Scientist: The target is a bacterial anti-sigma factor antagonist.

Target sequence: MKFKTETKNDVTVIRLEEERLDLHFASELKADLLVLAKIPQSKVLLDMAKVDYSDSSGLGAILFGIRQMRMSEGSLKLCNVRPRVLTLIKIAKLDNVIESFDDEEEALESFSARLD

Starting minibinder sequence: SNIEENIRALGEIAGQADFIVDKYLLLSMIASSEEDEERARKLVLEQVEELERMIEDFIERNQ

Backbone model:
């Protein structure tokens, strides 16, 4: 199974189970995120702990998910982003638009803060 | 094989094109000023220039 889904504190946690977030996996991720975006105000957390590699397709899927969730007044955040993927995010100058956390617990708490 | 490498390279080109669209759509949605829109355009242009390099490399390797 390419991802496992669970709910914690009204946050849908999607655990990415593949090491490579490439074109094929990215398109499947987009499909799942689109389904979740149908739920208004969805809180979605991508657990990236097993993802060692991403290409631009993978980044695109993340940006697609962020946009879809915002359109339904929800949010998408990342946690456990490994160094290679974090570097890709920074090189692509997406660190201002992709909200990521060092660990899952910190990320889960961020959905409760209600800064707006 | 050469076929496998070409398919992979074309997949990366297609992925870069999708990424460009996803990036521009998101940055345009969250832009709150003309400055934000100009920044979004410049950032996306950098990715379009990368796509150009990827296409040129593919053509050169297959001539």
């Amino acid at each position: 199974m390419k991802f496992k889904t669970e709910t914690k504190n009204d946050v849908t946690v999607i655990r990415l189970e593949e090491e490579r977030l490439d074109l094929h996996f990215a398109s499947e991720l987009k499909a799942d995120l689109l389904v979740l975006a149908k739920i208004p105000q969805s809180k979605v957390l991508l657990d990236m702990a097993k993802v060692d590699y991403s290409d631009s397709s993978g980044l695109g899927a993340i940006l697609f998910g962020i946009r879809q969730m915002r359109m339904s007044e929800g949010s998408l955040k990342l946690c456990n982003v490994r160094p290679r993927v974090l570097t890709l995010i920074k090189i692509a100058k997406l660190d201002n638009v992709i909200e990521s956390f060092d660990d899952e617990e910190e990320a889960l708490e961020s959905f409760s803060a209600r800064l707006d | 094989s050469n076929i496998e490498e070409n398919i992979r390279a074309l997949g990366e080109i297609a992925g870069q094109a999708d990424f460009i669209v996803d990036k521009y759509l998101l940055l345009s949605m969250i832009a709150s000023s003309e400055e934000d829109e100009e920044r979004a355009r410049k950032l996306v242009l950098e990715q379009v220039e990368e796509l150009e390099r990827m296409i040129e490399d593919f053509i050169e390797r297959n001539q």

All structures and binding effects here are computed predictions, not measurements. What does p.Asp22Glu do in the binder?

Colleague: It is predicted to be beneficial, and this mutant becomes the parent for further mutations. Asp22, in helix 1, forms a salt bridge with target Lys30 and rests against target Gly60. Glu22 keeps the Gly60 contact, reaches target Phe64 and pairs with target Arg67, while binder Asp18 takes up Lys30. The extra methylene probably lets the binder's acids engage both basic residues.

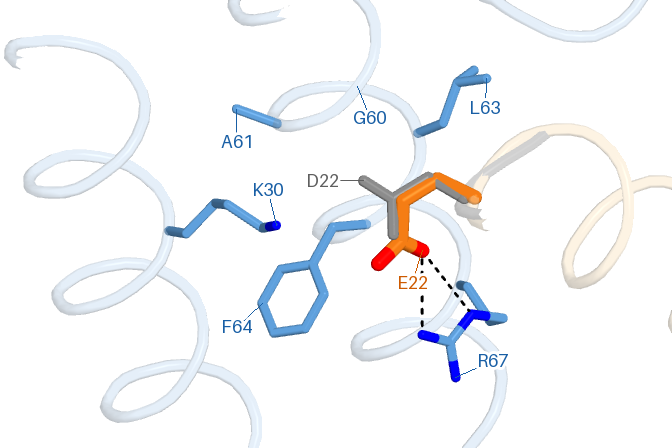
Binder p.Asp22Glu, with the old side chain in gray, the new one in orange and target residues, including Lys30, Gly60, Phe64 and Arg67, in blue. In every panel, a dashed line is a polar contact in that particular model; the text follows the consensus of the predictions, so the two can differ.

Scientist: What about p.Glu22Ile at the same position?

Colleague: Predicted binding is far weaker, so Glu22 stays. The mutant has no reliable placement on the target. Isoleucine cannot form the salt bridge to target Arg67, and hydrophobic bulk near target Phe64 seems a poor substitute.

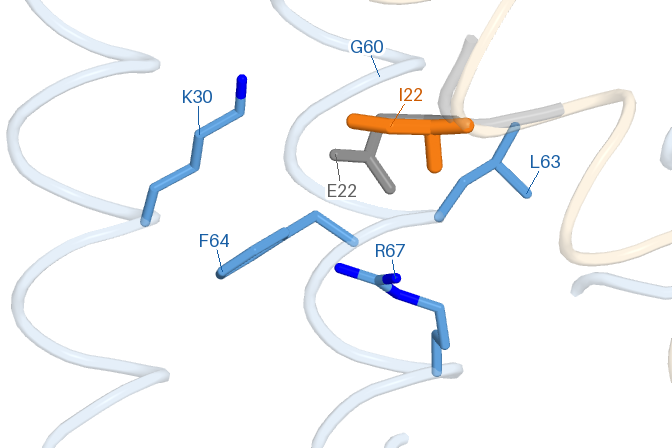
Binder p.Glu22Ile beside target Lys30, Gly60, Leu63, Phe64 and Arg67.

Scientist: How does p.Asp18Phe fare, a turn earlier in helix 1?

Colleague: It scores far below the parent. Asp18 pairs with target Lys30, whereas the phenylalanine mutant cannot be positioned with confidence. Replacing a small acid with a large neutral ring likely deprives that lysine of a charge partner.

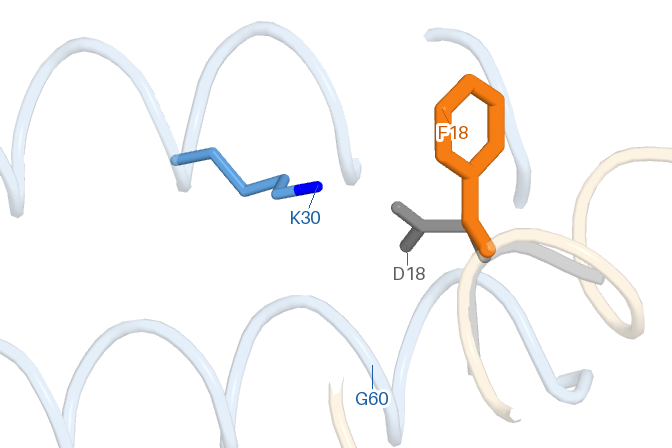
Binder p.Asp18Phe, overlaid on the parent's pose, with target Lys30 and Gly60.

Scientist: And the combination p.Gly11Ala/p.Glu22Val?

Colleague: That is predicted to be strongly deleterious, and how it would sit on the target is unclear. In the parent's helix 1, Gly11 only grazes target Leu23, while Glu22 meets target Gly60, Phe64 and Arg67. Valine removes the charge much as isoleucine does, which makes it a plausible cause, but its effect is not separated from the alanine's.

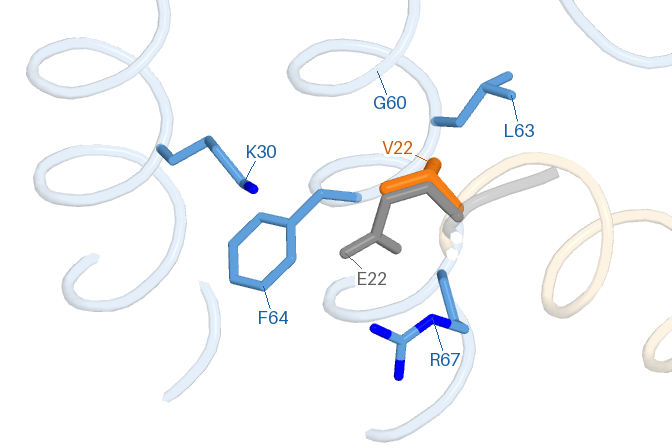
Binder p.Glu22Val, overlaid on the parent's pose, near target Lys30, Phe64 and Arg67.

Scientist: What happens with p.Gln16Asn/p.Glu22Ile?

Colleague: The pair is predicted to diminish binding sharply, and no dependable complex emerges. Gln16 in helix 1 hydrogen-bonds to target Ser56, and the shorter asparagine might not reach it. However, p.Glu22Ile causes a large drop by itself, so this says little about Asn16.

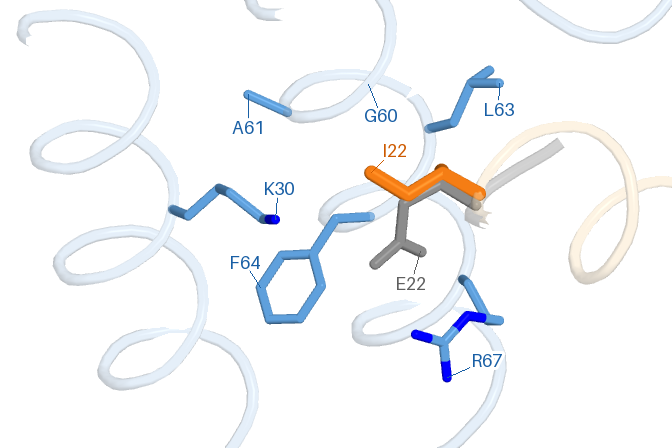
Binder p.Glu22Ile, superposed on the parent's pose, with target Lys30, Gly60, Phe64 and Arg67.

Scientist: Farther along helix 1, what does p.Ile30Asp do?

Colleague: It scores below the parent and is dropped. Ile30 lies against target Arg70. Asp30 forms a salt bridge with that arginine, and binder Leu26 gains contact with it too. An added ion pair need not help: it may fail to repay the cost of stripping water from the charges and giving up isoleucine's nonpolar surface.

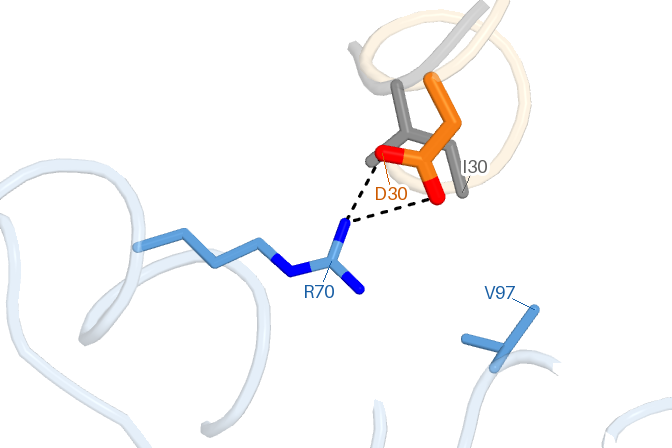
Binder p.Ile30Asp with target Arg70 and Val97.

Scientist: How about p.Gly15Met/p.Asp18Asn?

Colleague: Predicted binding is much weaker, with no trustworthy bound arrangement. Gly15 in helix 1 lightly brushes target Leu23, Ser56 and Ser57, so there may be little room for methionine. Asparagine also removes the charge that Asp18 offers target Lys30. Either mutation, or both, could be responsible.

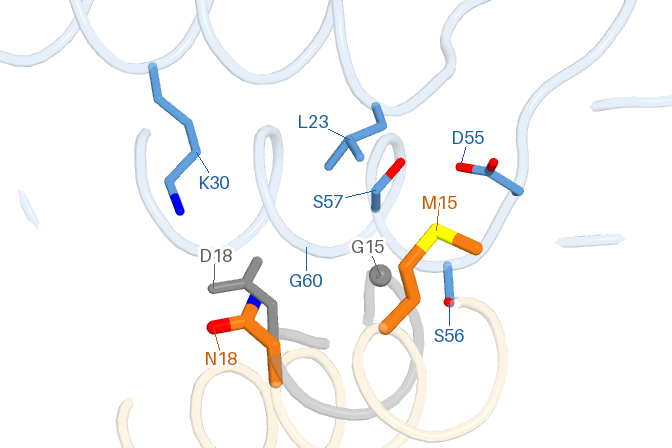
Binder p.Gly15Met/p.Asp18Asn near target Leu23, Lys30, Ser56 and Ser57.

Scientist: What is the result for p.Glu12Gln/p.Glu46Leu?

Colleague: This mutant scores far below the parent, and its position on the target is uncertain. Glu12 in helix 1 has only marginal contact with target Tyr53 and Asp55, while Glu46 in helix 2 forms a salt bridge with target Lys93. Losing that pairing is a reasonable explanation, although both acids disappear together and neither is tested alone.

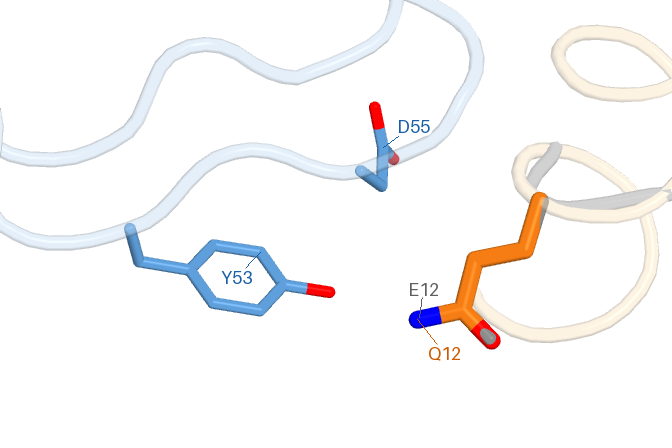
Binder p.Glu12Gln, overlaid on the parent's pose, with target Tyr53 and Asp55.

Scientist: What does p.Leu26Val change?

Colleague: It is predicted to be neutral, and the parent keeps leucine. From helix 1, Leu26 touches target Leu63, Ile66, Arg67 and Val97, of which the shorter valine retains Leu63 and Arg67. Binder Lys23 also loses target Leu63, and binder Ile30 loses target Arg70. The contacts do not explain why these losses are tolerated.

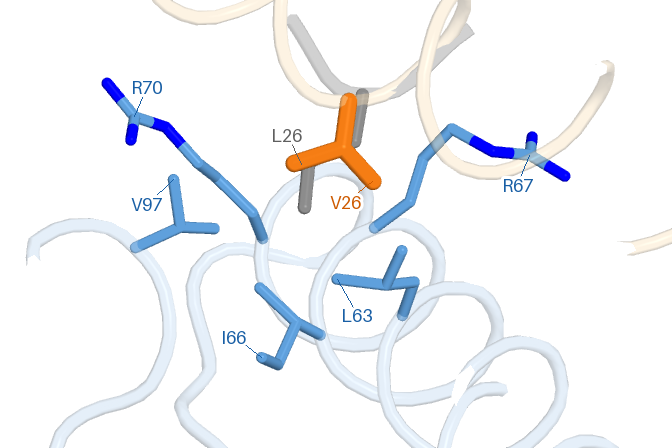
Binder p.Leu26Val among target Leu63, Ile66, Arg67, Arg70 and Val97.

Scientist: And p.Phe19Leu, also in helix 1?

Colleague: That is predicted to be deleterious. The Phe19 ring spans target Ser56, Leu59, Leu63 and Leu94, a largely hydrophobic patch. Leucine reaches only Ser56 and Leu59, and binder Gln16 no longer nestles against Ser56. The smaller side chain appears unable to cover the patch.

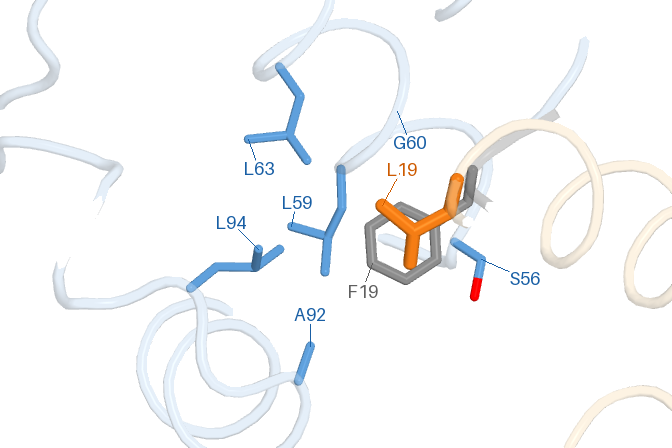
Binder p.Phe19Leu with target Ser56, Leu59, Leu63 and Leu94.

Scientist: How does p.Gly11Ile/p.Met29Arg compare with the parent?

Colleague: Its predicted binding is far weaker, and it settles into no convincing pose. In the parent's helix 1, Met29 lies along target Arg67, Arg70 and Met71, where another arginine could be repelled. Isoleucine also adds bulk where Gly11 just skims target Leu23. The two effects cannot be told apart here.

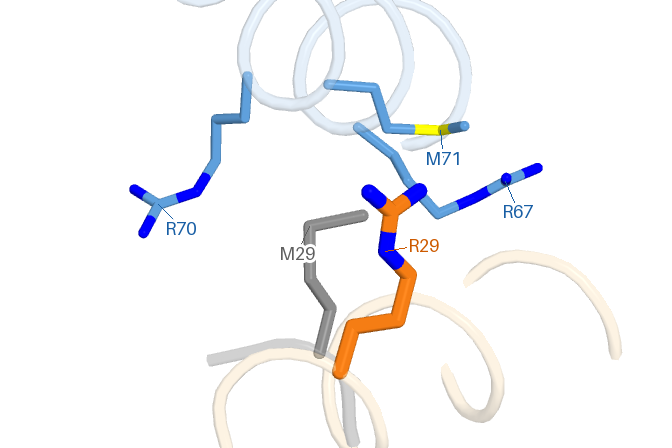
Binder p.Met29Arg, superposed on the parent's pose, with target Arg67, Arg70 and Met71.

Scientist: What about p.Ser1Asn at the binder's N-terminus?

Colleague: It scores about level with the parent and is not carried forward. Neither serine nor asparagine makes a lasting contact with the target from this loop position, which fits the lack of change.

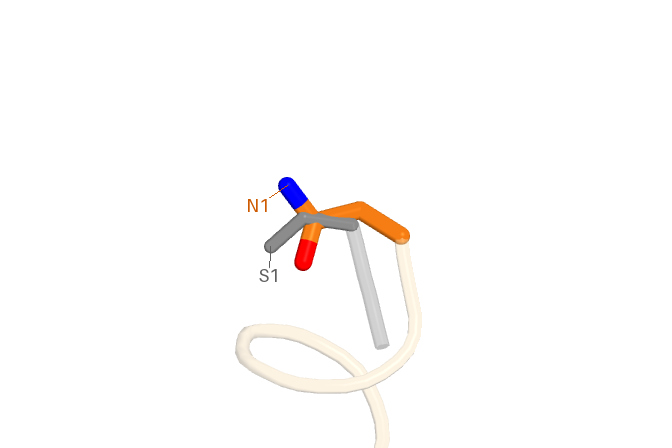
Binder p.Ser1Asn, with no target residue near enough to be drawn.

Scientist: What comes of p.Lys23Met/p.Ser32Asp?

Colleague: Together they are predicted to boost binding, and the mutant becomes the parent. Lys23 in helix 1 touches target Leu63 and Leu94 and hydrogen-bonds to the backbone of target Ala92. Met23 keeps only Leu94, while binder Phe19 gains target Gly60. Binder position 32 sits in a loop, without persistent target contact before or after. An uncharged methionine may suit the leucine-rich surface, or the added negative charge may suit the target's basic residues, but neither mutation can be credited alone.

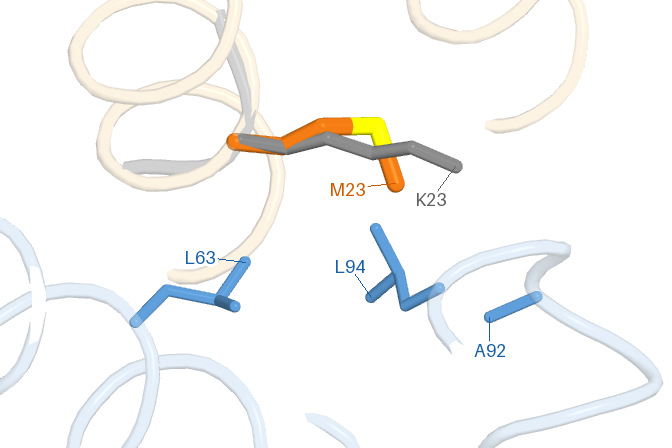
Binder p.Lys23Met beside target Leu63, Ala92 and Leu94.

Scientist: On that parent, what does p.Phe19Ile do?

Colleague: It is predicted to diminish binding greatly. Isoleucine holds on to target Ser56 and Leu59 but loses Gly60, Leu63 and Leu94. Other contacts shift as well: binder Glu22 trades target Gly60 for Leu63, binder Leu27 replaces Ile30 against target Val97, and binder Gln47 hydrogen-bonds to the backbone of target Ala92. These gains apparently cannot make up for the ring's broad coverage, in line with the leucine result.

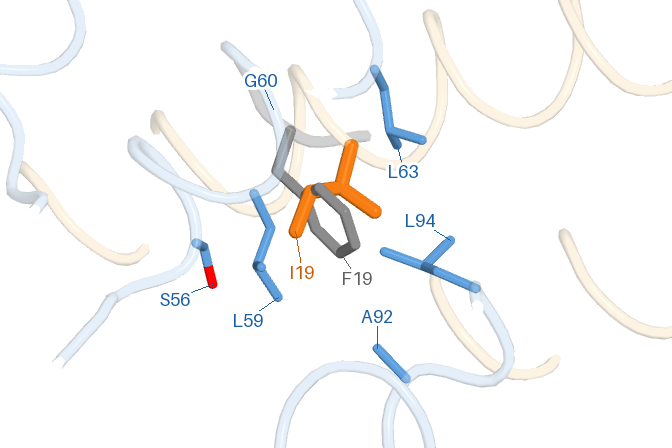
Binder p.Phe19Ile with target Ser56, Leu59, Gly60, Leu63 and Leu94.

Scientist: How does p.Met29Phe fare?

Colleague: Predicted binding is stronger, so this mutant is the new parent. Before the mutation, Met29 near the end of helix 1 contacts target Arg67 and Arg70. Phe29 keeps both and also reaches target Met71. An aromatic ring can lie favorably against both arginine and methionine side chains, which may account for the gain.

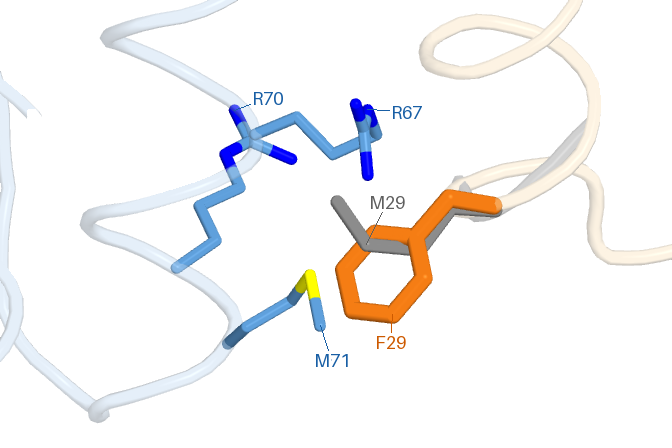
Binder p.Met29Phe with target Arg67, Arg70 and Met71.

Scientist: What about p.Glu22Asp/p.Ile30Met?

Colleague: The mutant scores below the parent. Glu22 now forms salt bridges with target Lys30 and Arg67 and touches target Gly60 and Phe64, whereas Asp22 keeps only Lys30 and Gly60. Met30 meets target Arg70 and Val97 just as Ile30 does, and binder Met23 gains target Leu63. The lost contacts point toward the shorter acid, though this pair alone cannot establish that.

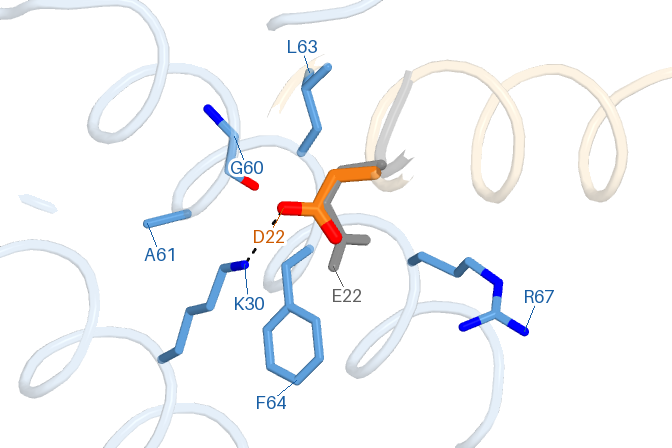
Binder p.Glu22Asp near target Lys30, Gly60, Phe64 and Arg67.

Scientist: And p.Glu22Asp by itself?

Colleague: It too is predicted to be deleterious. Asp22 again retains target Lys30 and Gly60 while losing Arg67 and Phe64. Binder Met23 gains target Leu63, and binder Gln16 exchanges its packing against target Ser56 for a backbone hydrogen bond. Since the charge is unchanged, glutamate's reach appears to matter as well as its acidity.

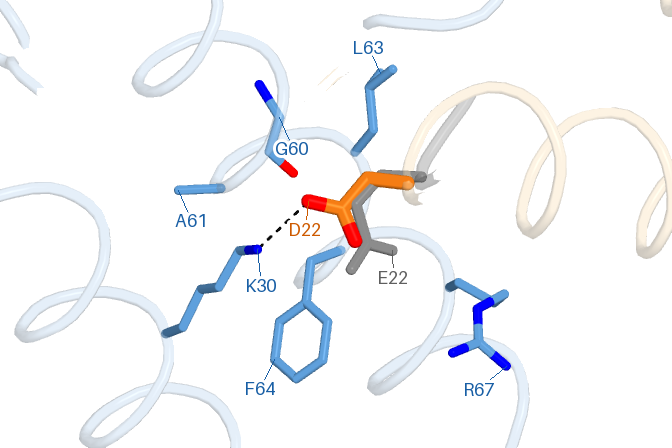
Binder p.Glu22Asp with target Lys30, Gly60, Leu63, Phe64 and Arg67.

Scientist: What is the effect of p.Leu27Ile?

Colleague: It scores far below the parent. Leu27 in helix 1 makes only glancing contact with target Val97, and Ile27 has no consistent target contact. So small a difference does not explain so large a drop. Isoleucine branches close to the backbone and might disturb the helix or the binder's own packing, but that is conjecture.

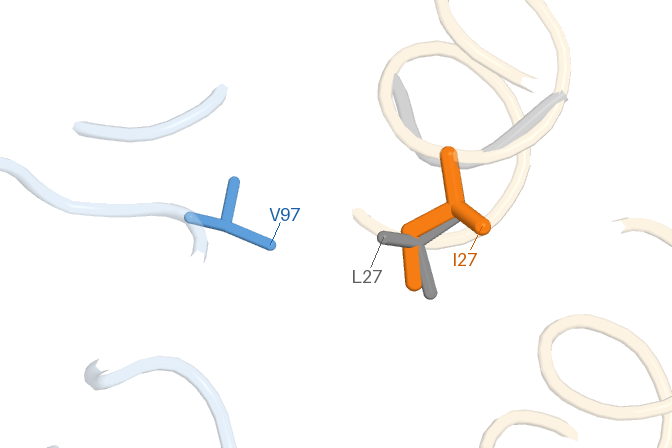
Binder p.Leu27Ile beside target Val97.

Scientist: How does p.Gly11Lys/p.Glu22Asp turn out?

Colleague: Predicted binding is weaker, and the parent stands. Lys11 rests against target Leu23, which glycine hardly reaches, and binder Met23 gains target Leu63. But Asp22 again gives up target Arg67 and Phe64, and binder Asp18 loses its salt bridge with target Lys30. Because p.Glu22Asp is unfavorable alone, the safe conclusion is only that Lys11 does not rescue it.

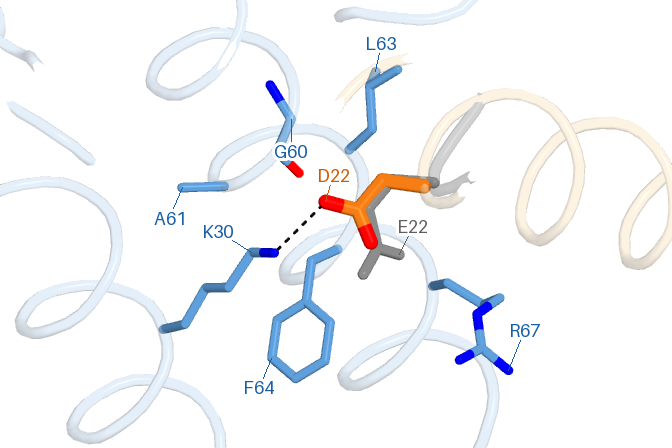
Binder p.Glu22Asp among target Lys30, Gly60, Ala61, Phe64 and Arg67.

Scientist: Which design is best overall?

Colleague: The one carrying p.Asp22Glu/p.Lys23Met/p.Met29Phe/p.Ser32Asp. It scores far above the starting design, and its interface is predicted with confidence.

Final sequence: SNIEENIRALGEIAGQADFIVEMYLLLSFIADSEEDEERARKLVLEQVEELERMIEDFIERNQ

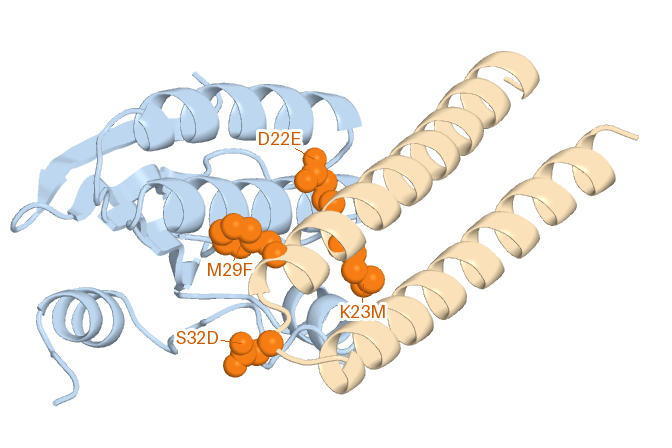
The whole final complex, with the target in pale blue, the binder in pale orange and the side chains that differ from the start as orange spheres.

Scientist: So what does this target want from a binder?

Colleague: The predictions favor a helix that combines hydrophobic side chains with well-placed acids. At binder position 19 they favor phenylalanine, covering target Leu59, Leu63 and Leu94, and at 29 another phenylalanine, against target Arg67, Arg70 and Met71. Position 22 does best with glutamate, long enough to pair with target Lys30 and Arg67, while binder Asp18 also engages Lys30.

Binder Met23, Leu25, Leu26 and Ile30 supply the surrounding nonpolar contact, with valine tolerated at 26 and Met23 supported only together with Asp32. Binder Gln16 hydrogen-bonds to target Ser56, and Leu43 and Glu46 of helix 2 meet target Lys93, although their individual worth is untested.

The predictions argue against smaller aliphatic residues at binder position 19, a shorter acid or a branched hydrophobe at 22, phenylalanine at 18, aspartate at 30 and isoleucine at 27. Bulk at 15, a positive charge at 29 and loss of the acid at 46 also look risky, though that evidence comes only from double mutants.